# Tuning a nanobody against a Truepera DUF433 protein

The target is a DUF433 domain-containing protein from Truepera sp.: MAIALEPIPLPLTADEHGVVRVTGTRVPIDFIVYDYRNGATAEDIVEHYPTLKLSDVHAVLSYYLEHRREVDAYVAEQEGLANAKRHEVERAYQRKDLRERLLARLQNPPPDSSR

The starting binder is a nanobody (VHH): QVQLVESGGGLVQAGGSLRLSCAASGRTDSLKAMGWFRQAQGKEREFVATIFWEGGRTYYTNSVKGRFTISRDDATNTVYLQMNSLKPEDTAIYYCAAARFSFESAAQNPGLYAYWGQGTQVTVSS

A model of the two together, with the target as the first chain:
Amino acid sequence: MAIALEPIPLPLTADEHGVVRVTGTRVPIDFIVYDYRNGATAEDIVEHYPTLKLSDVHAVLSYYLEHRREVDAYVAEQEGLANAKRHEVERAYQRKDLRERLLARLQNPPPDSSR
Amino acid sequence: QVQLVESGGGLVQAGGSLRLSCAASGRTDSLKAMGWFRQAQGKEREFVATIFWEGGRTYYTNSVKGRFTISRDDATNTVYLQMNSLKPEDTAIYYCAAARFSFESAAQNPGLYAYWGQGTQVTVSS
């Protein structure tokens, strides 16, 4: 009896902002790539992000190893977007509602997060 | 936010041609790819073709190579699918899809397209 061979789908889903996550989870592929670059095995990655399936991590790493340039470019772009967003939020905190932030700092915990 | 509007579907005899159009509007400046998927009655959605902004590379499913051509008009943010030598098995609802990333080797994965049109029916009679 012959073995039926079917393609394994790539377990990645993009949201409306272009963030690519492991399908069915909130884990961005960036996190998998970072752990891998630091020497993590697929098993280490699942331990770090328990919502991931080991098979999905292997599929993502396999894709990464075959398409390094594309994935590295994506990760670098996401790093740039995250850095720009952090600076924008920090400056908005300093400019907006200065009176309210001053009052909150004097006696209370920091104001609500901006996102 | 991106809106995609397909047009150009219809009824055609086998061997005929149709040209589908997909116009993108809204925040289109960061789109990196647009393409077409199709879904026949009772089947899963199937990749047809995608064109990437950077480099203009195109990708096709094997069953349409040589018969279908995807192209792009930069000035109007419109993508076209020229379908020649149509066969009854090409009968399906054709959906336009768009993505903000350029994983060209994963063009066939519908999960990587964040925006979808409503679909246009293509029917090929024998």

The site combines the target's strands and loops between Leu10 and Val20 with a helical surface that includes Ile29, Tyr63, Glu70, Val71, Tyr74 and Glu77. The binder engages it mostly through CDR3, while Lys32 in CDR1 forms a salt bridge with target Glu77.

All structures and binding outcomes here are computed predictions, and none comes from an experiment. Numbering is sequential along each chain, not an antibody scheme. Each round makes substitutions in the baseline, the best binder so far.

## Round 1

The combination p.Glu104Ser + p.Leu112Ile + p.Tyr115His underperforms in silico. In the baseline, these positions meet target Glu70, Leu12 and Glu16, respectively. The variant cannot be placed reliably, so the loss cannot be traced to a particular contact or substitution.

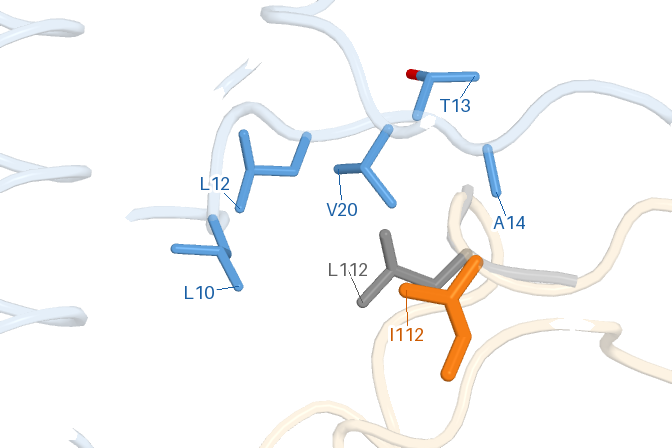
Close-up of p.Leu112Ile, with the old side chain gray, the new one orange, and target residues including Leu12 and Val20 blue. Each close-up shows one of several predicted models, with close polar atoms joined by dashes; some don't hold up in repeat predictions, and the text doesn't count them.

## Round 2

Together, p.Ala99Met + p.Phe103Leu + p.Ala114Val are predicted to impair binding. Binder Phe103 originally nestles among target Ile29, Tyr63, Val71 and Tyr74, whereas Ala114 only grazes the surface and Ala99 makes no lasting contact. With no dependable model of the new complex, their contributions remain unresolved.

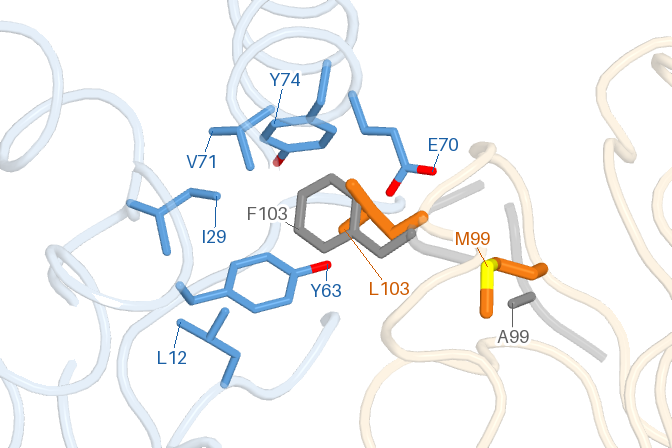
Substitutions p.Phe103Leu + p.Ala99Met, with target Ile29, Tyr63, Val71 and Tyr74.

## Round 3

For p.Arg100Asn + p.Gly111Arg + p.Tyr115Asp, the predicted effect is negative. Binder Arg100 and Tyr115 normally hydrogen-bond to the backbone of target Glu16, and Gly111 pairs backbone to backbone with target Ala14. Disturbing that network could explain the result, though the variant's position is uncertain.

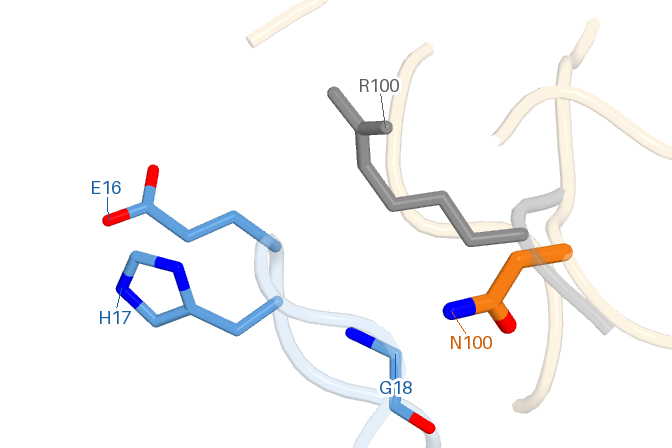
Substitution p.Arg100Asn overlaid on the earlier pose, beside target Glu16, His17 and Gly18.

## Round 4

On its own, p.Phe103Asp is predicted to weaken binding. No convincing arrangement emerges. The likely cost is exchanging a ring that covers the target's hydrophobic helical patch for a carboxylate that prefers water.

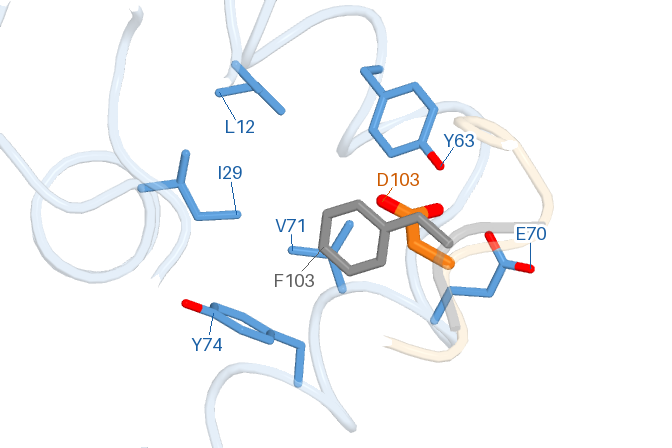
Substitution p.Phe103Asp on the earlier pose, among target Ile29, Tyr63, Val71 and Tyr74.

## Round 5

The p.Leu112Phe variant is inferior by the score. Binder Leu112 rests against target Leu12, and with phenylalanine the docking becomes uncertain. Both side chains are hydrophobic, so the difficulty may be fitting a rigid ring against the strand.

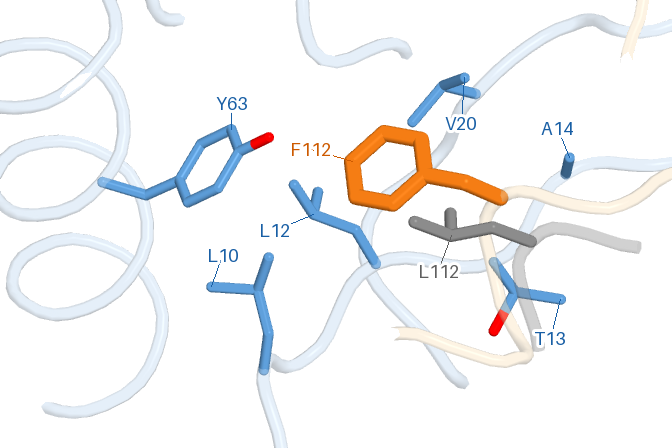
Substitution p.Leu112Phe near target Leu12, Ala14 and Val20.

## Round 6

With p.Phe103Ser, the design underperforms in silico. Serine is probably too small and polar to replace the ring against target Val71 and Tyr74, and the complex is poorly defined. Since serine is neutral, charge seems not to be the whole problem in round 4.

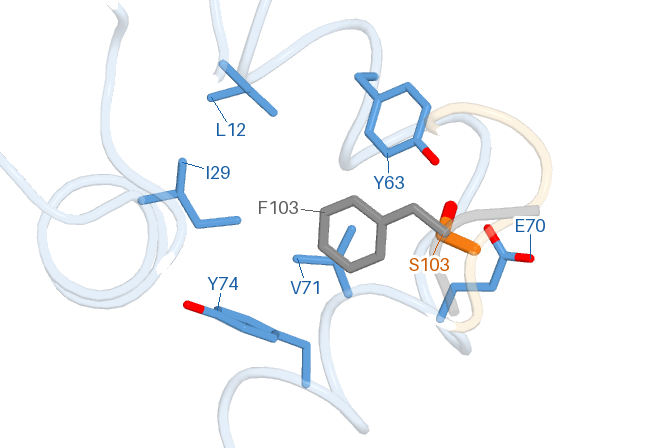
Substitution p.Phe103Ser superimposed on the earlier pose, with target Tyr63, Val71 and Tyr74.

## Round 7

The predicted effect of p.Ser105Lys is negative. Binder Ser105 lies against target His67 and hydrogen-bonds to it. A long, charged lysine may not suit such close quarters, although there is no trustworthy geometry to confirm that.

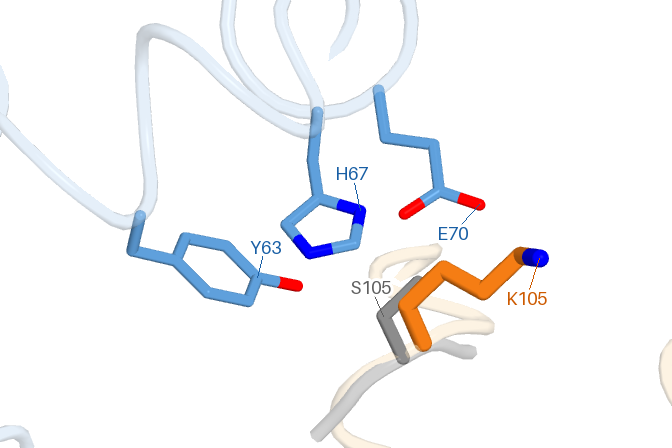
Substitution p.Ser105Lys beside target Tyr63, His67 and Glu70.

## Round 8

The charge reversal p.Glu104Lys is predicted to impair binding. Binder Glu104 makes a backbone hydrogen bond to target Glu70, with their negative charges close together. Lysine ought to relieve that repulsion, yet the variant finds no clear binding mode. The contacts do not explain this.

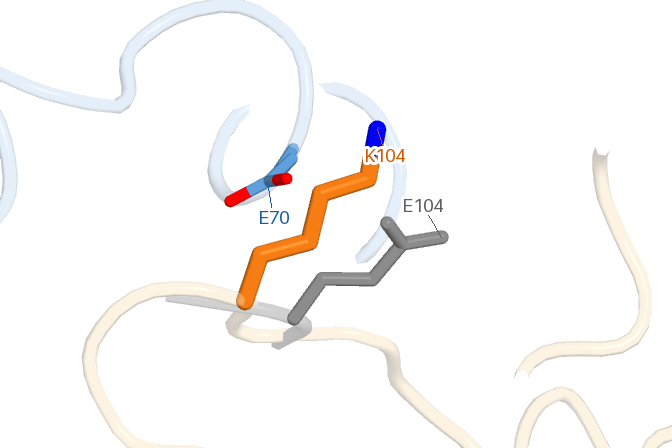
Substitution p.Glu104Lys next to target Glu70.

## Round 9

The p.Asn109Tyr variant outperforms the starting design in silico and becomes the baseline. Asparagine's hydrogen bond to the backbone of target Leu10 gives way to tyrosine packing against that residue. Covering a nonpolar surface is plausibly worth more here than a hydrogen bond that water can replace.

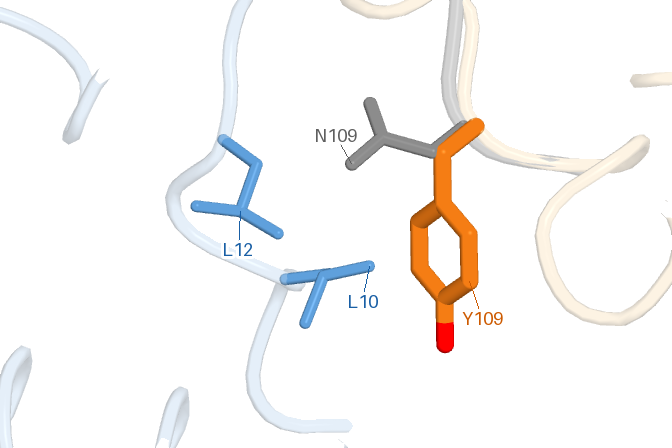
Substitution p.Asn109Tyr with target Leu10 and Leu12.

## Round 10

Combining p.Lys32Leu + p.Tyr109Arg + p.Tyr115Phe is predicted to weaken binding greatly. The binder gives up the charge that pairs with target Glu77, the ring on target Leu10, and the hydroxyl that probably bonds to target Glu16. Any of these could matter, and the resulting model is too uncertain to say more.

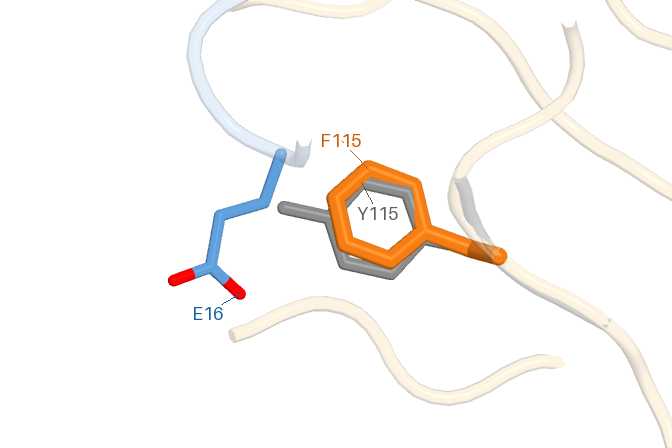
Substitution p.Tyr115Phe mapped onto the earlier pose, beside target Glu16.

## Round 11

Alone, p.Gly111Asp is far inferior by the score. Binder Gly111 makes the backbone hydrogen bond with target Ala14, and the variant has no well-defined placement. This close approach to the strand may require glycine's small size or conformational freedom.

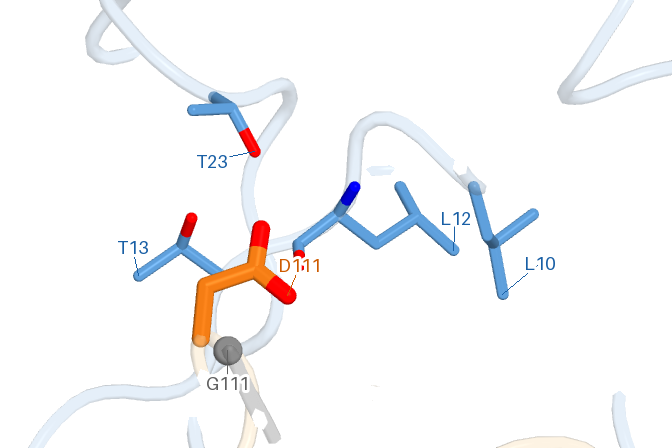
Substitution p.Gly111Asp on the earlier pose, near target Leu10, Leu12, Thr13 and Thr23.

## Round 12

Introducing p.Ala106Trp has a negative predicted effect. Alanine sits against target Tyr63; tryptophan hydrogen-bonds to it and reaches target Val20 and Tyr74. Its neighbours change partners, however: binder Phe101 loses target Ala14 and Val20, and Phe103 trades target Tyr63 for Glu70 and Ala73. The bulky indole may gain its contacts at the loop's expense.

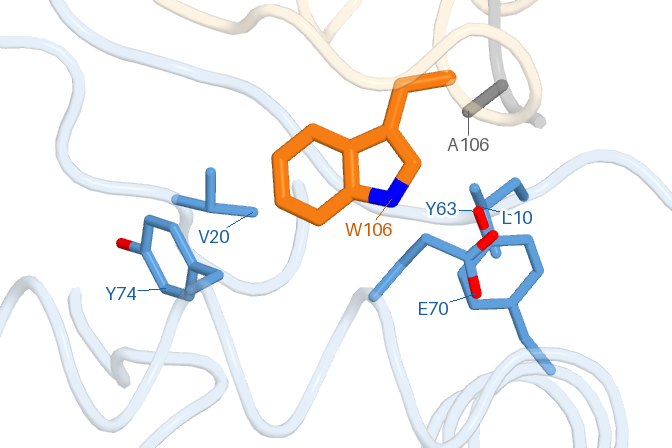
Substitution p.Ala106Trp among target Val20, Tyr63 and Tyr74.

## Round 13

The set p.Phe103Leu + p.Leu112Met + p.Ala114Val is predicted to improve binding and is carried forward alongside Tyr109. Leu103 keeps target Val71 and Tyr74, leaves Tyr63, and adds Val20 and Glu70. Met112 extends beyond target Leu12 to Thr13, Ala14 and Val20, as a flexible chain can. Val114 settles against target Asp15 and Glu16, which alanine only brushed.

Hydrogen bonds shift too: binder Ser102 and the Glu104 backbone engage target Glu77 and Glu70, respectively, while Ser105 loses its bond to target His67. Leu103 and Val114 also appeared in round 2, so their company evidently matters, but no single substitution can take the credit.

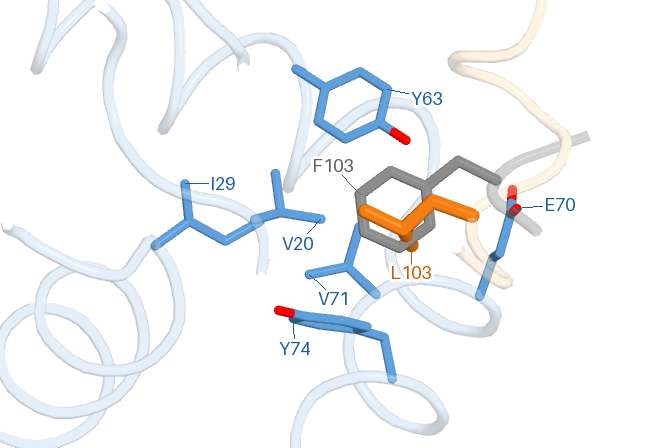
Substitution p.Phe103Leu with target Val20, Glu70, Val71 and Tyr74.

## Round 14

With p.Leu103Phe + p.Tyr109Asn + p.Val114Asn, the design underperforms badly in silico. Phe103 regains target Tyr63 but loses Val20 and Glu70. Asn109 bonds to the backbone of target Leu12 instead of covering Leu10, and Asn114 scarcely reaches the surface. Binder Met112 remains, so it appears insufficient alone to preserve the gains.

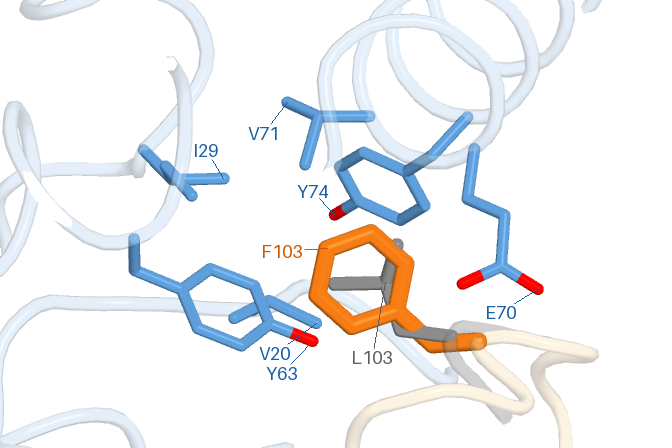
Substitution p.Leu103Phe with target Val20, Tyr63, Val71 and Tyr74.

## Round 15

The single substitution p.Ala106Leu is predicted to strengthen binding and joins the baseline. Alanine by now only skims target Leu12 and Tyr63, whereas leucine packs against both, though binder Phe101 loses target Ala14. Leucine seems to fill a space that tryptophan overfills, with the caveat that they are tested in different backgrounds.

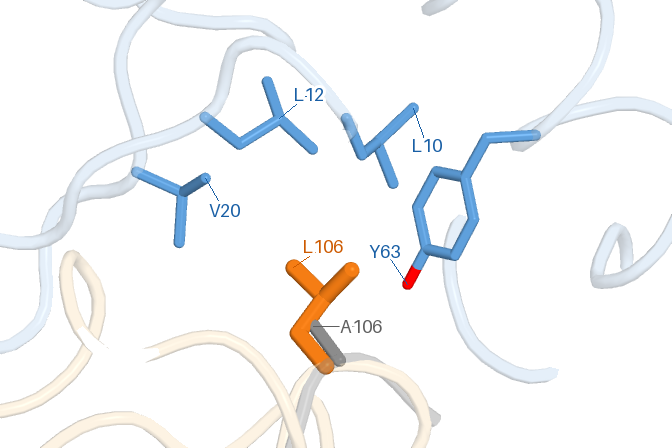
Substitution p.Ala106Leu beside target Leu12 and Tyr63.

## Round 16

For p.Glu104Pro, the predicted effect is strongly negative. Proline still touches target Glu70 but has no amide hydrogen, and the backbone hydrogen bond disappears. Binder Leu103 also loses target Val20, suggesting that the constrained backbone reshapes the loop.

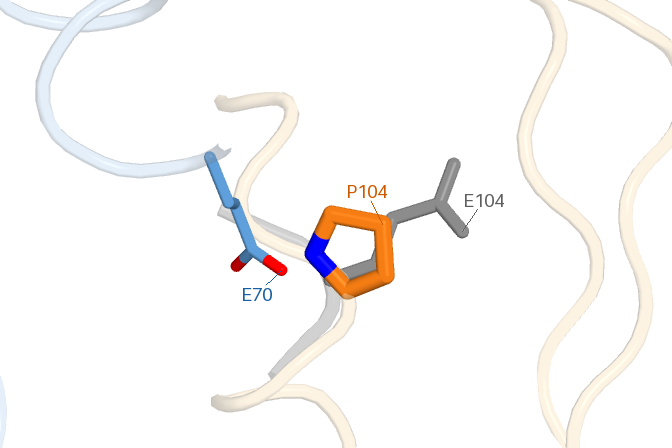
Substitution p.Glu104Pro next to target Glu70.

## Round 17

The variant p.Ser102Asn + p.Glu104Pro + p.Gly111Asp is far inferior by the score. Binder Ser102 has only marginal contact in this baseline, while the other positions supply backbone bonds to target Glu70 and Ala14. No reliable complex results. The proline and aspartate, each unfavorable alone, could account for that without any contribution from asparagine.

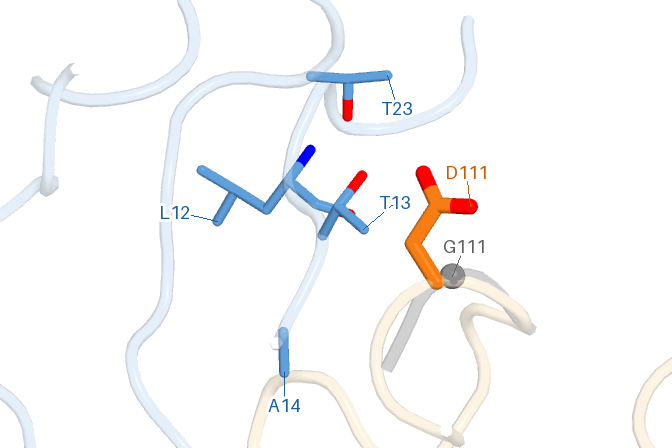
Substitution p.Gly111Asp overlaid on the earlier pose, with target Leu12, Thr13 and Ala14.

## Round 18

Together, p.Phe101Val + p.Glu104Pro + p.Gly111Asp are predicted to impair binding severely. Binder Phe101 lies just within reach of target Ala14 and Gly18, and the variant's orientation is unresolved. The same proline and aspartate probably dominate, leaving valine's own effect unknown.

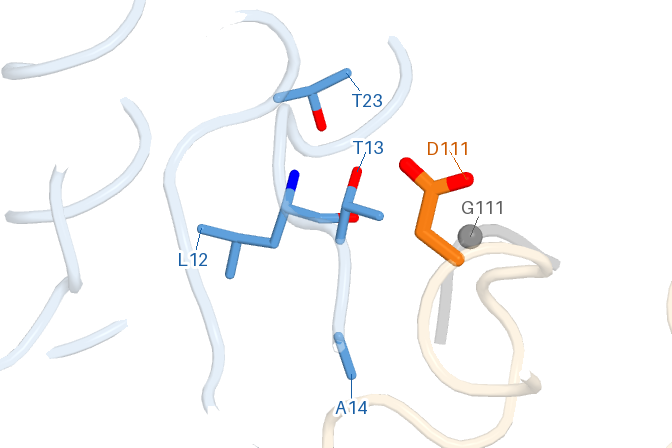
Substitution p.Gly111Asp on the earlier pose, near target Thr13, Ala14 and Thr23.

## What this target wants

The best design comes from round 15 and carries p.Phe103Leu + p.Ala106Leu + p.Asn109Tyr + p.Leu112Met + p.Ala114Val. It is far superior to the start by the score, and its interface is modelled with confidence.

Its sequence is: QVQLVESGGGLVQAGGSLRLSCAASGRTDSLKAMGWFRQAQGKEREFVATIFWEGGRTYYTNSVKGRFTISRDDATNTVYLQMNSLKPEDTAIYYCAAARFSLESLAQYPGMYVYWGQGTQVTVSS

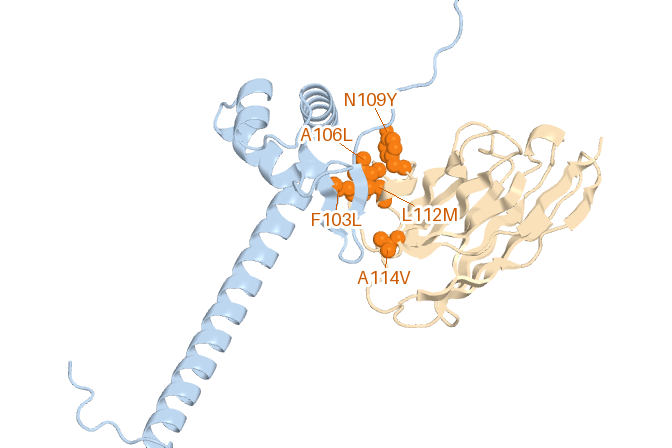
The final complex, with the target pale blue, the binder pale orange, and side chains that differ from the start as orange spheres.

The predictions favor a CDR3 with well-fitted hydrophobic side chains. The clearest evidence is for tyrosine at 109, on target Leu10, and leucine at 106, against target Leu12 and Tyr63, because each helps as a single substitution. Leucine at 103 against the helical patch, methionine at 112 along the strands, and valine at 114 by target Asp15 and Glu16 are supported as a group.

Around that packing, the favored design keeps its polar anchors. The backbones of binder Gly111 and Glu104 bond to target Ala14 and Glu70, and the small Ser105 now bonds to target Tyr63 and Glu70. Binder Lys32 pairs with target Glu77, and Arg100 holds the backbone of target Glu16, although neither is tested alone.

The predictions argue against small polar or acidic residues at 103, lysine at 104 or 105, proline at 104, and aspartate at 111. They also disfavor tryptophan at 106 and phenylalanine at 112, so added hydrophobic bulk appears useful only where its shape suits the surface.